A binder for this site on a MafI family immunity protein from Paraburkholderia faces a problem of mixed chemistry. Aromatic and aliphatic side chains on the target's helices lie among acidic and basic ones, so a partner must cover greasy surface without stranding the charges beside it.

The target sequence is: MTPAESDTLYAVRHCFVTFRRNTDLVGRDEELIGYLLEGIDAVLGGCEEGVPLDVLLYMLRWGARDTKLLELVEIQIRLLEDLGVLPASDPEEP

The starting design, an 85-residue minibinder, is: MSLLSKFYSAKRRKKFLRKVLSFLLKMVKRLIKKGKKEAEEIYIKVKNLKDEFDRKEANGENIDIEEFEDKALDIFFEIQRVKKQ

Folding the sequences together gives this model.
Amino acid sequence: MTPAESDTLYAVRHCFVTFRRNTDLVGRDEELIGYLLEGIDAVLGGCEEGVPLDVLLYMLRWGARDTKLLELVEIQIRLLEDLGVLPASDPEEP
Amino acid sequence: MSLLSKFYSAKRRKKFLRKVLSFLLKMVKRLIKKGKKEAEEIYIKVKNLKDEFDRKEANGENIDIEEFEDKALDIFFEIQRVKKQ
Repeated sequence: MTPAESDTLYAVRHCFVTFRRNTDLVGRDEELIGYLLEGIDAVLGGCEEGVPLDVLLYMLRWGARDTKLLELVEIQIRLLEDLGVLPASDPEEP
Repeated sequence: MSLLSKFYSAKRRKKFLRKVLSFLLKMVKRLIKKGKKEAEEIYIKVKNLKDEFDRKEANGENIDIEEFEDKALDIFFEIQRVKKQ
């Protein structure tokens, strides 16, 4: 993982930590963001056996009920895809 | 309305879903290898869900994407509970 990729993951982590600190998330949303932060920490620590970040972000995107959390997730997914940290979605058919 | 429909076509959502179902199956198989007996029941659930998705996709049948996403999420939570035990 390059320094630029590492810096990006730290920034993404900070966004979710800050969101959690400023929002009283409960239940499913709190559990999902917790699993995401664990996954980011595993990647930053070099653990290859963790849940893939794209799967964790998809689970959060699918399951989260807080609208602002969903918007944050979409922003972070697109950022990570654009920077090559996540594999890009398949291109749309020509 | 799901935020996903604002940003993703049905075709892209199916591709994400296929990747997730394959990964969930891998997670459950790992838990079974580690001796987590509770994972065997979850294996049946995720295998059946993935096989149904794959059959519908192969046959060009209509897929209720939100239904599959909801079921996949439920299975993900079941896996996490077993993993934490």

It meets the target through an N-terminal loop and its first and third helices. All structures and effects on binding here are computed, not measured, and may be mistaken. Every substitution is in the binder, and each mutant is built on and compared with the best design so far.

F16M/Q85N changes Phe16, which rests on the target's Tyr58, and the terminal Gln85, which has no lasting contact. The pair is predicted to be helpful and is kept. Met16 reaches both Tyr58 and Asp54 of the target, while Asn85 stays free. A flexible chain may fit here better than a rigid ring, though neither substitution is tested alone.

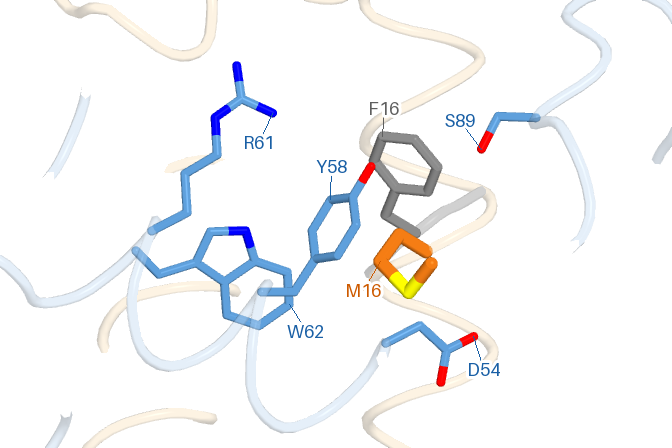
F16M beside target Asp54, Tyr58 and Trp62, with the old side chain gray, the new one orange and the target's residues blue. Here and below, any dashes link polar atoms that lie close in one sampled model; the discussion ignores those that don't recur across predictions.

K19R/K84R replaces Lys19, salt-bridged to target Asp54, and Lys84, which grazes target Tyr35. This is expected to help, and both arginines carry forward. Arg19 preserves the bridge, while Arg84 lies against Tyr35 and pairs with target Glu38. The flat guanidinium group suits both rings and carboxylates, which may explain the gain.

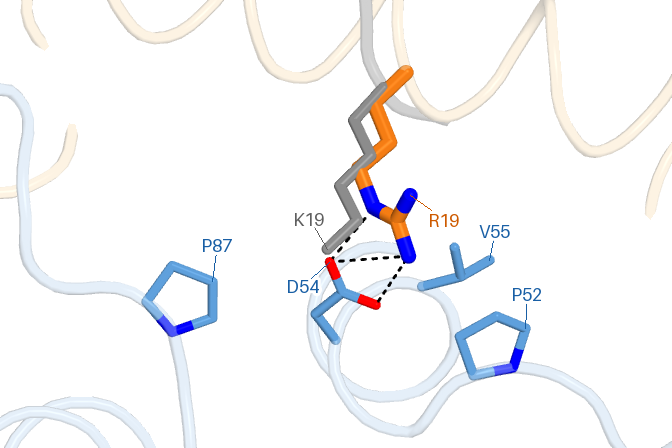
K19R with target Pro52, Asp54 and Val55.

In Y8K/R19E/Q80A, the outgoing Tyr8 hydrogen-bonds to target Arg61, Arg19 pairs with target Asp54, and Gln80 leans on target Tyr35. The mutant is predicted to be very harmful and is dropped. Lys8 and Ala80 find no steady partner, Glu19 puts negative charge beside Asp54, and the binder shifts. Lost contacts and repulsion are both plausible causes.

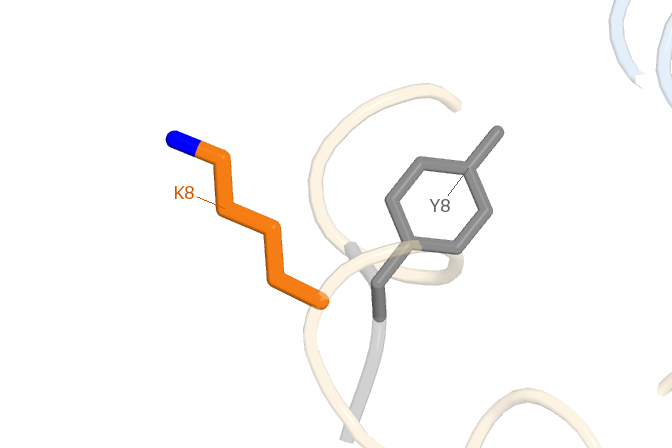
Y8K, with the old binder laid onto the new pose and no target residue close enough to draw.

K11D/V20F/R84H alters Lys11, which has no stable partner, Val20, nestled against target Tyr58, Met59 and Trp62, and Arg84, at target Tyr35 and Glu38. These substitutions are expected to hurt badly and are discarded. Asp11 stays free, and His84 keeps only a hydrogen bond to Glu38. Phe20 extends to target Val51 and Val55 but leaves Tyr58, and the pose moves, suggesting that the ring is too bulky.

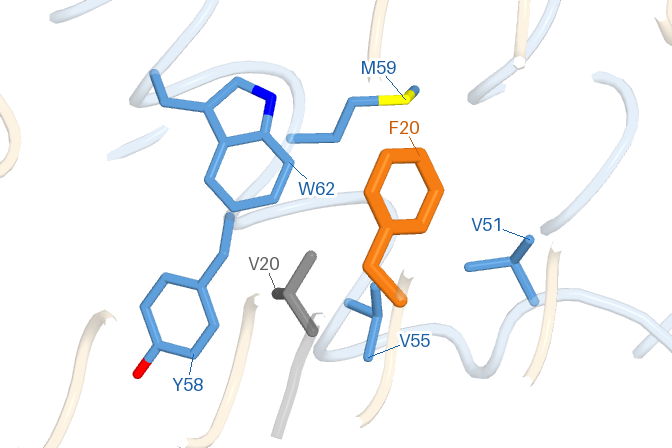
V20F among target Val51, Val55, Tyr58, Met59 and Trp62.

F7Y/E69D involves Phe7, which brushes target Glu74, and Glu69, which lies on target Trp62. The prediction is that it hurts, so it is set aside. Tyr7 meets Glu74 and makes a backbone hydrogen bond with target Ser89, and Asp69 adds a hydrogen bond to target Tyr58. However, binder Leu17 and Val20 leave Trp62, and binder Tyr8 loses its bond to target Arg61, perhaps outweighing those gains.

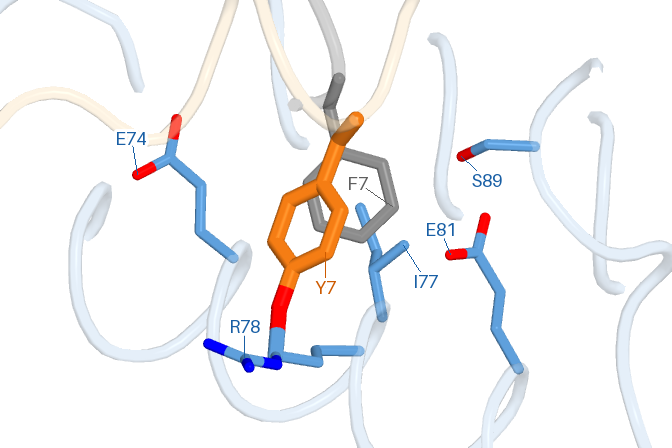
F7Y near target Glu74, Arg78 and Ser89.

V20I/L73Y/D74E enlarges Val20, at target Tyr58, Met59 and Trp62; Leu73, at target Arg28, Leu32 and Met59; and Asp74, just within reach of Arg28. Predicted to be helpful, it becomes the best design so far. In a shifted pose, Ile20 covers target Val55, Tyr58 and Met59, Tyr73 spans Arg28, Met59, Trp62 and Gly63, and the binder's Glu74 forms a salt bridge with Arg28. Fuller packing and the longer acid's reach may both contribute.

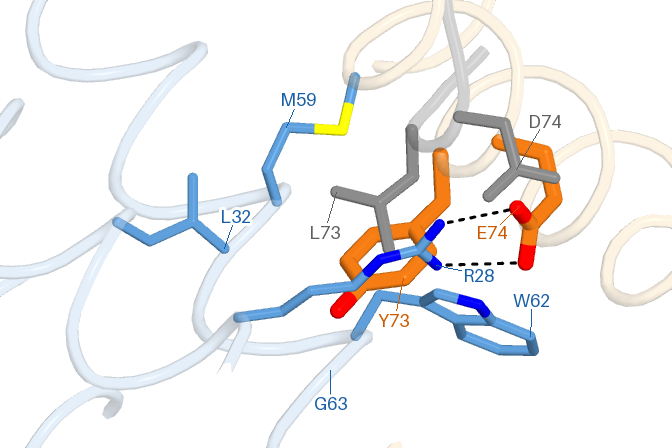
L73Y and D74E with target Arg28, Met59, Trp62 and Gly63.

A72I/Y73E/Q80M replaces Ala72, at the edge of target Met59, along with Tyr73 in its broad patch and Gln80 on target Tyr35. The combination is expected to hurt severely and is not retained. Ile72 meets Met59, and Met80 stays on Tyr35. Glu73 pairs with target Arg28 and still touches Trp62, but abandons Met59 and Gly63. A salt bridge is probably poor compensation for a ring on this largely nonpolar surface.

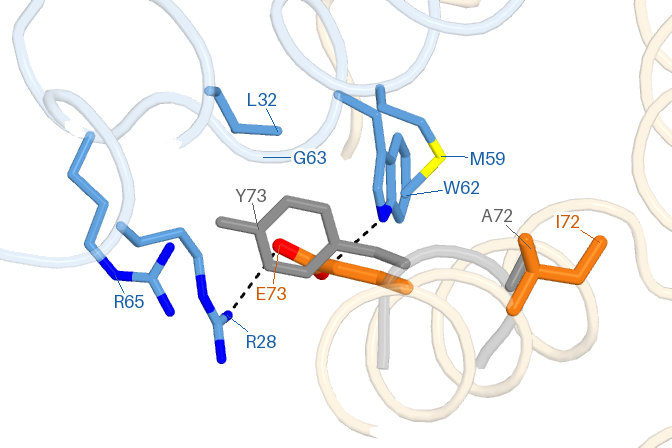
Y73E and A72I with target Arg28, Met59 and Trp62.

M16Y/R18Y puts tyrosines in place of Met16, which contacts target Asp54 and Tyr58, and Arg18, which skims target Glu92. A strongly harmful effect is predicted, and neither is kept. Tyr18 holds nothing steadily, while Tyr16 exchanges Asp54 for target Arg61 and Ser89. The binder moves, and its Glu66, Asp70 and Tyr73 come off target Trp62. As with the original phenylalanine, a ring at 16 may fit poorly.

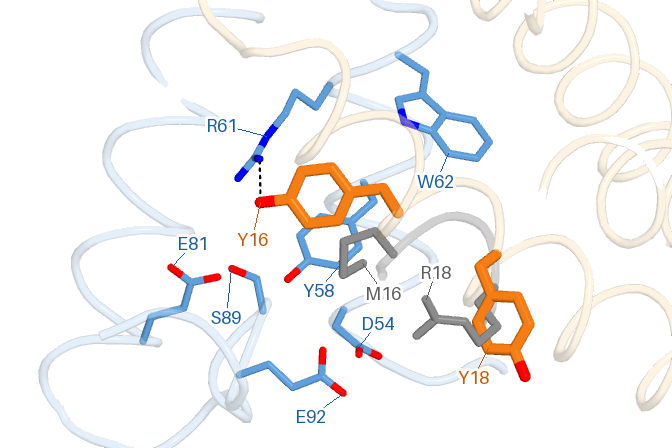
M16Y and R18Y with target Asp54, Tyr58, Arg61, Ser89 and Glu92.

F23T/Y73L exchanges Phe23, seated on target Val51 and Pro52, and Tyr73, which stretches from target Arg28 to Gly63. This mutant is expected to hurt and goes no further. Thr23 touches only target Val55, and Leu73 only target Met59 and Trp62. Each smaller side chain covers less surface, a likely source of the loss.

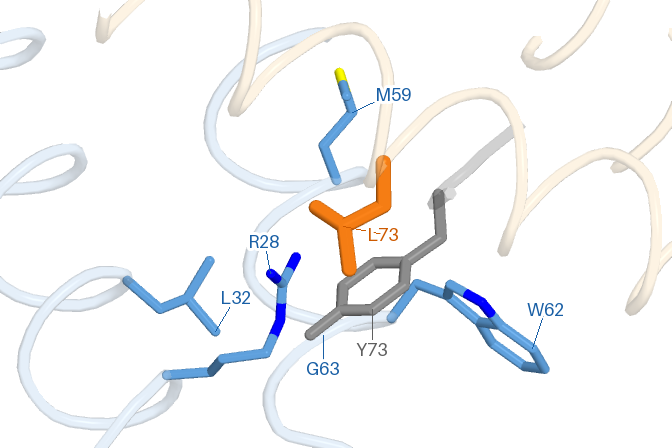
Y73L with target Arg28, Met59, Trp62 and Gly63.

L17I/Q80M changes Leu17, by now without a regular partner, and Gln80, on target Tyr35. The substitutions are predicted to be helpful and carry forward. Ile17 remains free and Met80 stays on Tyr35, so the contacts alone do not explain the gain. Methionine may suit the aromatic face better than an amide does, in which case the trouble with A72I/Y73E/Q80M lay elsewhere.

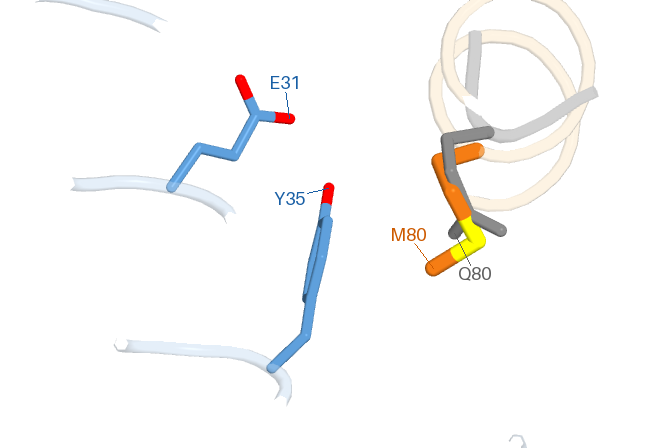
Q80M beside target Glu31 and Tyr35.

F7Y/E69D returns in this new background, where Phe7 rests on target Glu74, and Glu69 lies against target Tyr58 and Trp62, hydrogen-bonding to the former. Here it is predicted to be harmless but no help, and is not adopted. Asp69 reproduces the glutamate's contacts, while Tyr7 only grazes target Glu92. The earlier penalty apparently depended on the surrounding interface.

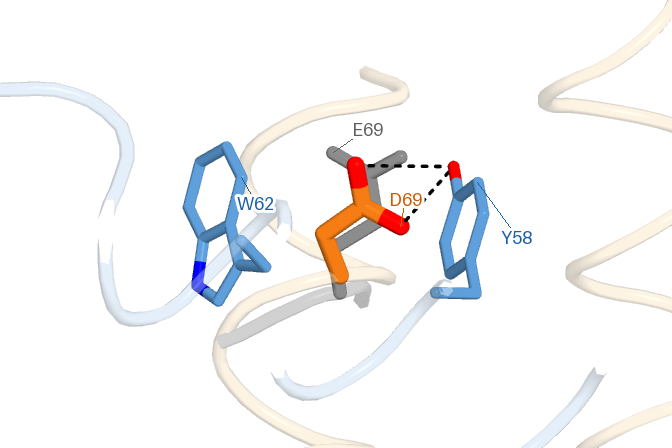
E69D with target Tyr58 and Trp62.

F7Y/R19K/M80Q alters Phe7 at target Glu74, Arg19 at target Asp54 and Met80 at target Tyr35. It is expected to hurt greatly, so the best design so far stands. All three replacements keep those partners, and Lys19 adds target Val55, leaving the loss unexplained by contacts. Since Tyr7 was just tolerated alongside Asp69, suspicion falls on the reversions at 19 and 80.

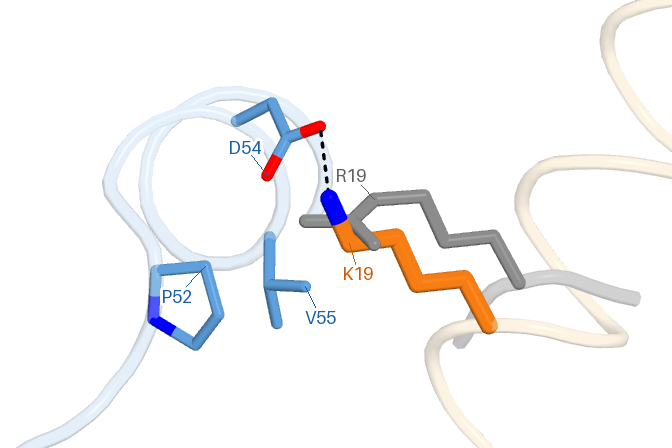
R19K with target Pro52, Asp54 and Val55.

L4E/E69D/A72I replaces Leu4, glancing off target Arg61; Glu69, on target Tyr58 and Trp62; and Ala72, hardly reaching target Met59. The set is predicted to be helpful and is adopted. Glu4 has no steady partner, Asp69 keeps the same contacts, and Ile72 lightly touches Tyr58 and Met59. The benefit may be indirect, because binder Phe7 now engages target Arg61 and Ile77 and makes a backbone hydrogen bond with Arg78.

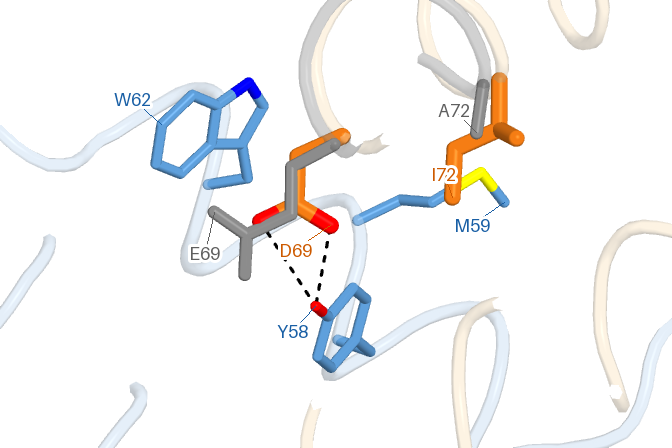
E69D and A72I with target Tyr58, Met59 and Trp62.

I17W/E66Y introduces rings at Ile17, which skirts target Tyr58, and Glu66, which lies on target Trp62. It is expected neither to help nor to hurt, and is left behind. Trp17 hydrogen-bonds to Tyr58 and Tyr66 stays on Trp62. Meanwhile binder Lys15 loses its salt bridge to target Asp90, and binder Asp70 its hydrogen bond to Trp62, so gains and losses may cancel.

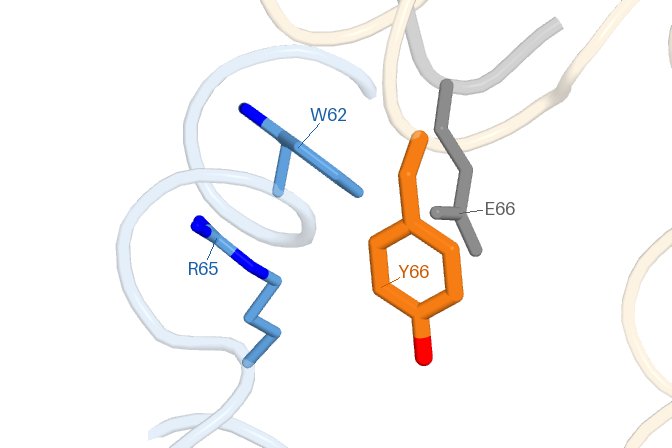
E66Y beside target Trp62 and Arg65.

R13E/I20V/F23M changes Arg13, on the fringe of target Tyr58 and Trp62; Ile20, on target Val55 and Tyr58; and Phe23, on target Val51 and Pro52. The predicted effect is harmful, and the mutant is dropped. Glu13 gains a salt bridge to target Arg61, but Val20 loses Val55, and Met23 trades Val51 for Asp54 and Val55. The pose shifts and binder Phe7 loses much of its packing, probably costing more than the bridge returns.

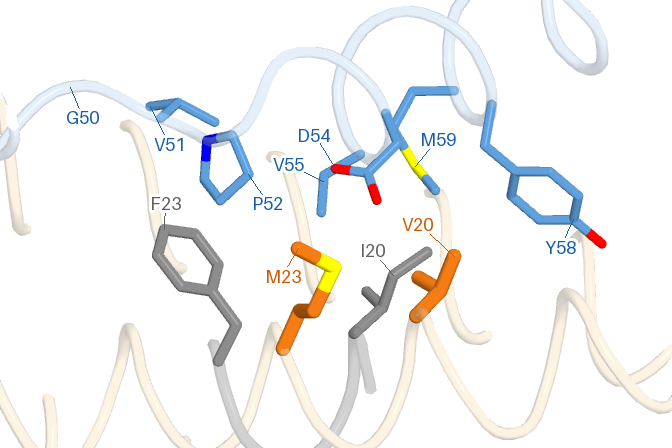
F23M and I20V with target Val51, Pro52, Val55 and Tyr58.

R19Y/I72V replaces Arg19, paired with target Asp54, and Ile72, in light contact with target Tyr58 and Met59. It is predicted to be harmless, without benefit, and is not taken up. Tyr19 gives up the salt bridge and settles on target Val55, while Val72 just reaches Met59. Packing can apparently substitute for charge at 19.

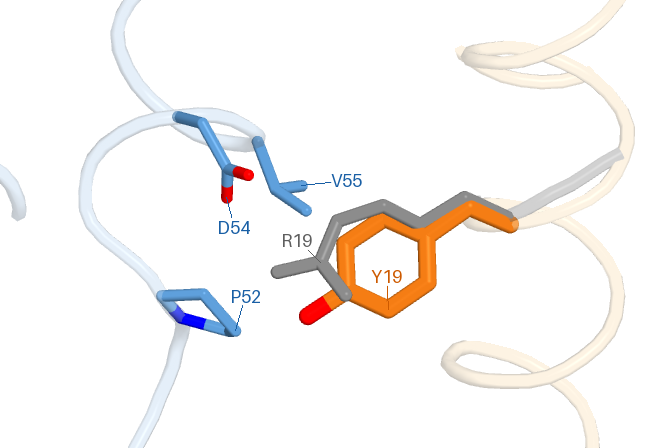
R19Y with target Pro52, Asp54 and Val55.

The best design overall is the one produced by L4E/E69D/A72I. It is predicted to be far better than the start, with a confidently modelled interface, and its sequence is: MSLESKFYSAKRRKKMIRRILSFLLKMVKRLIKKGKKEAEEIYIKVKNLKDEFDRKEANGENIDIEEFDDKIYEIFFEIMRVKRN

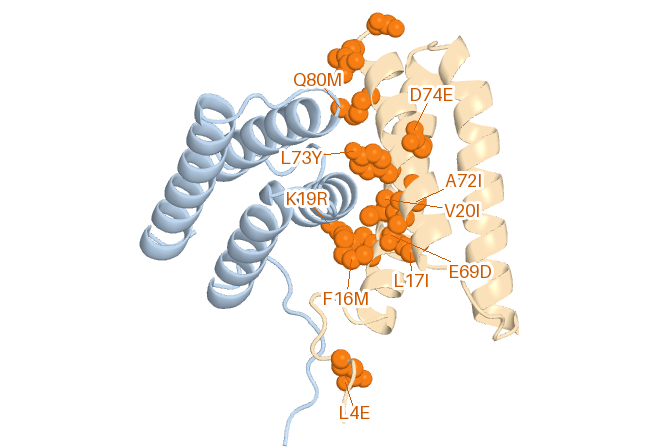
The final complex, with the target pale blue, the binder pale orange and side chains that differ from the start as orange spheres.

For this target, the predictions favor a closely fitted nonpolar center. On the binder's first helix, that means flexible Met16 against target Asp54 and Tyr58, medium-sized Ile20 on target Val55 and Tyr58, and aromatic Phe23 over target Val51 and Pro52. On the third helix, Tyr73 spans target Arg28, Met59 and Trp62, Phe76 and Phe77 (never varied) cover the area around target Leu32, and Met80 lies on target Tyr35. The loop's Phe7 and Tyr8 gather around target Arg61.

Around this center, the favored design places acids at 69, 70 and 74 toward target Tyr58, Arg65 and Arg28, respectively. Its Arg19 faces target Asp54, though tyrosine is tolerated there, and its Arg84 meets target Glu31 and Tyr35. The predictions argue against rings at 16 or 20, smaller side chains at 23 or 73, acids at 19 or 73, and a return to glutamine at 80. Because substitutions came in groups, each of these preferences remains an inference.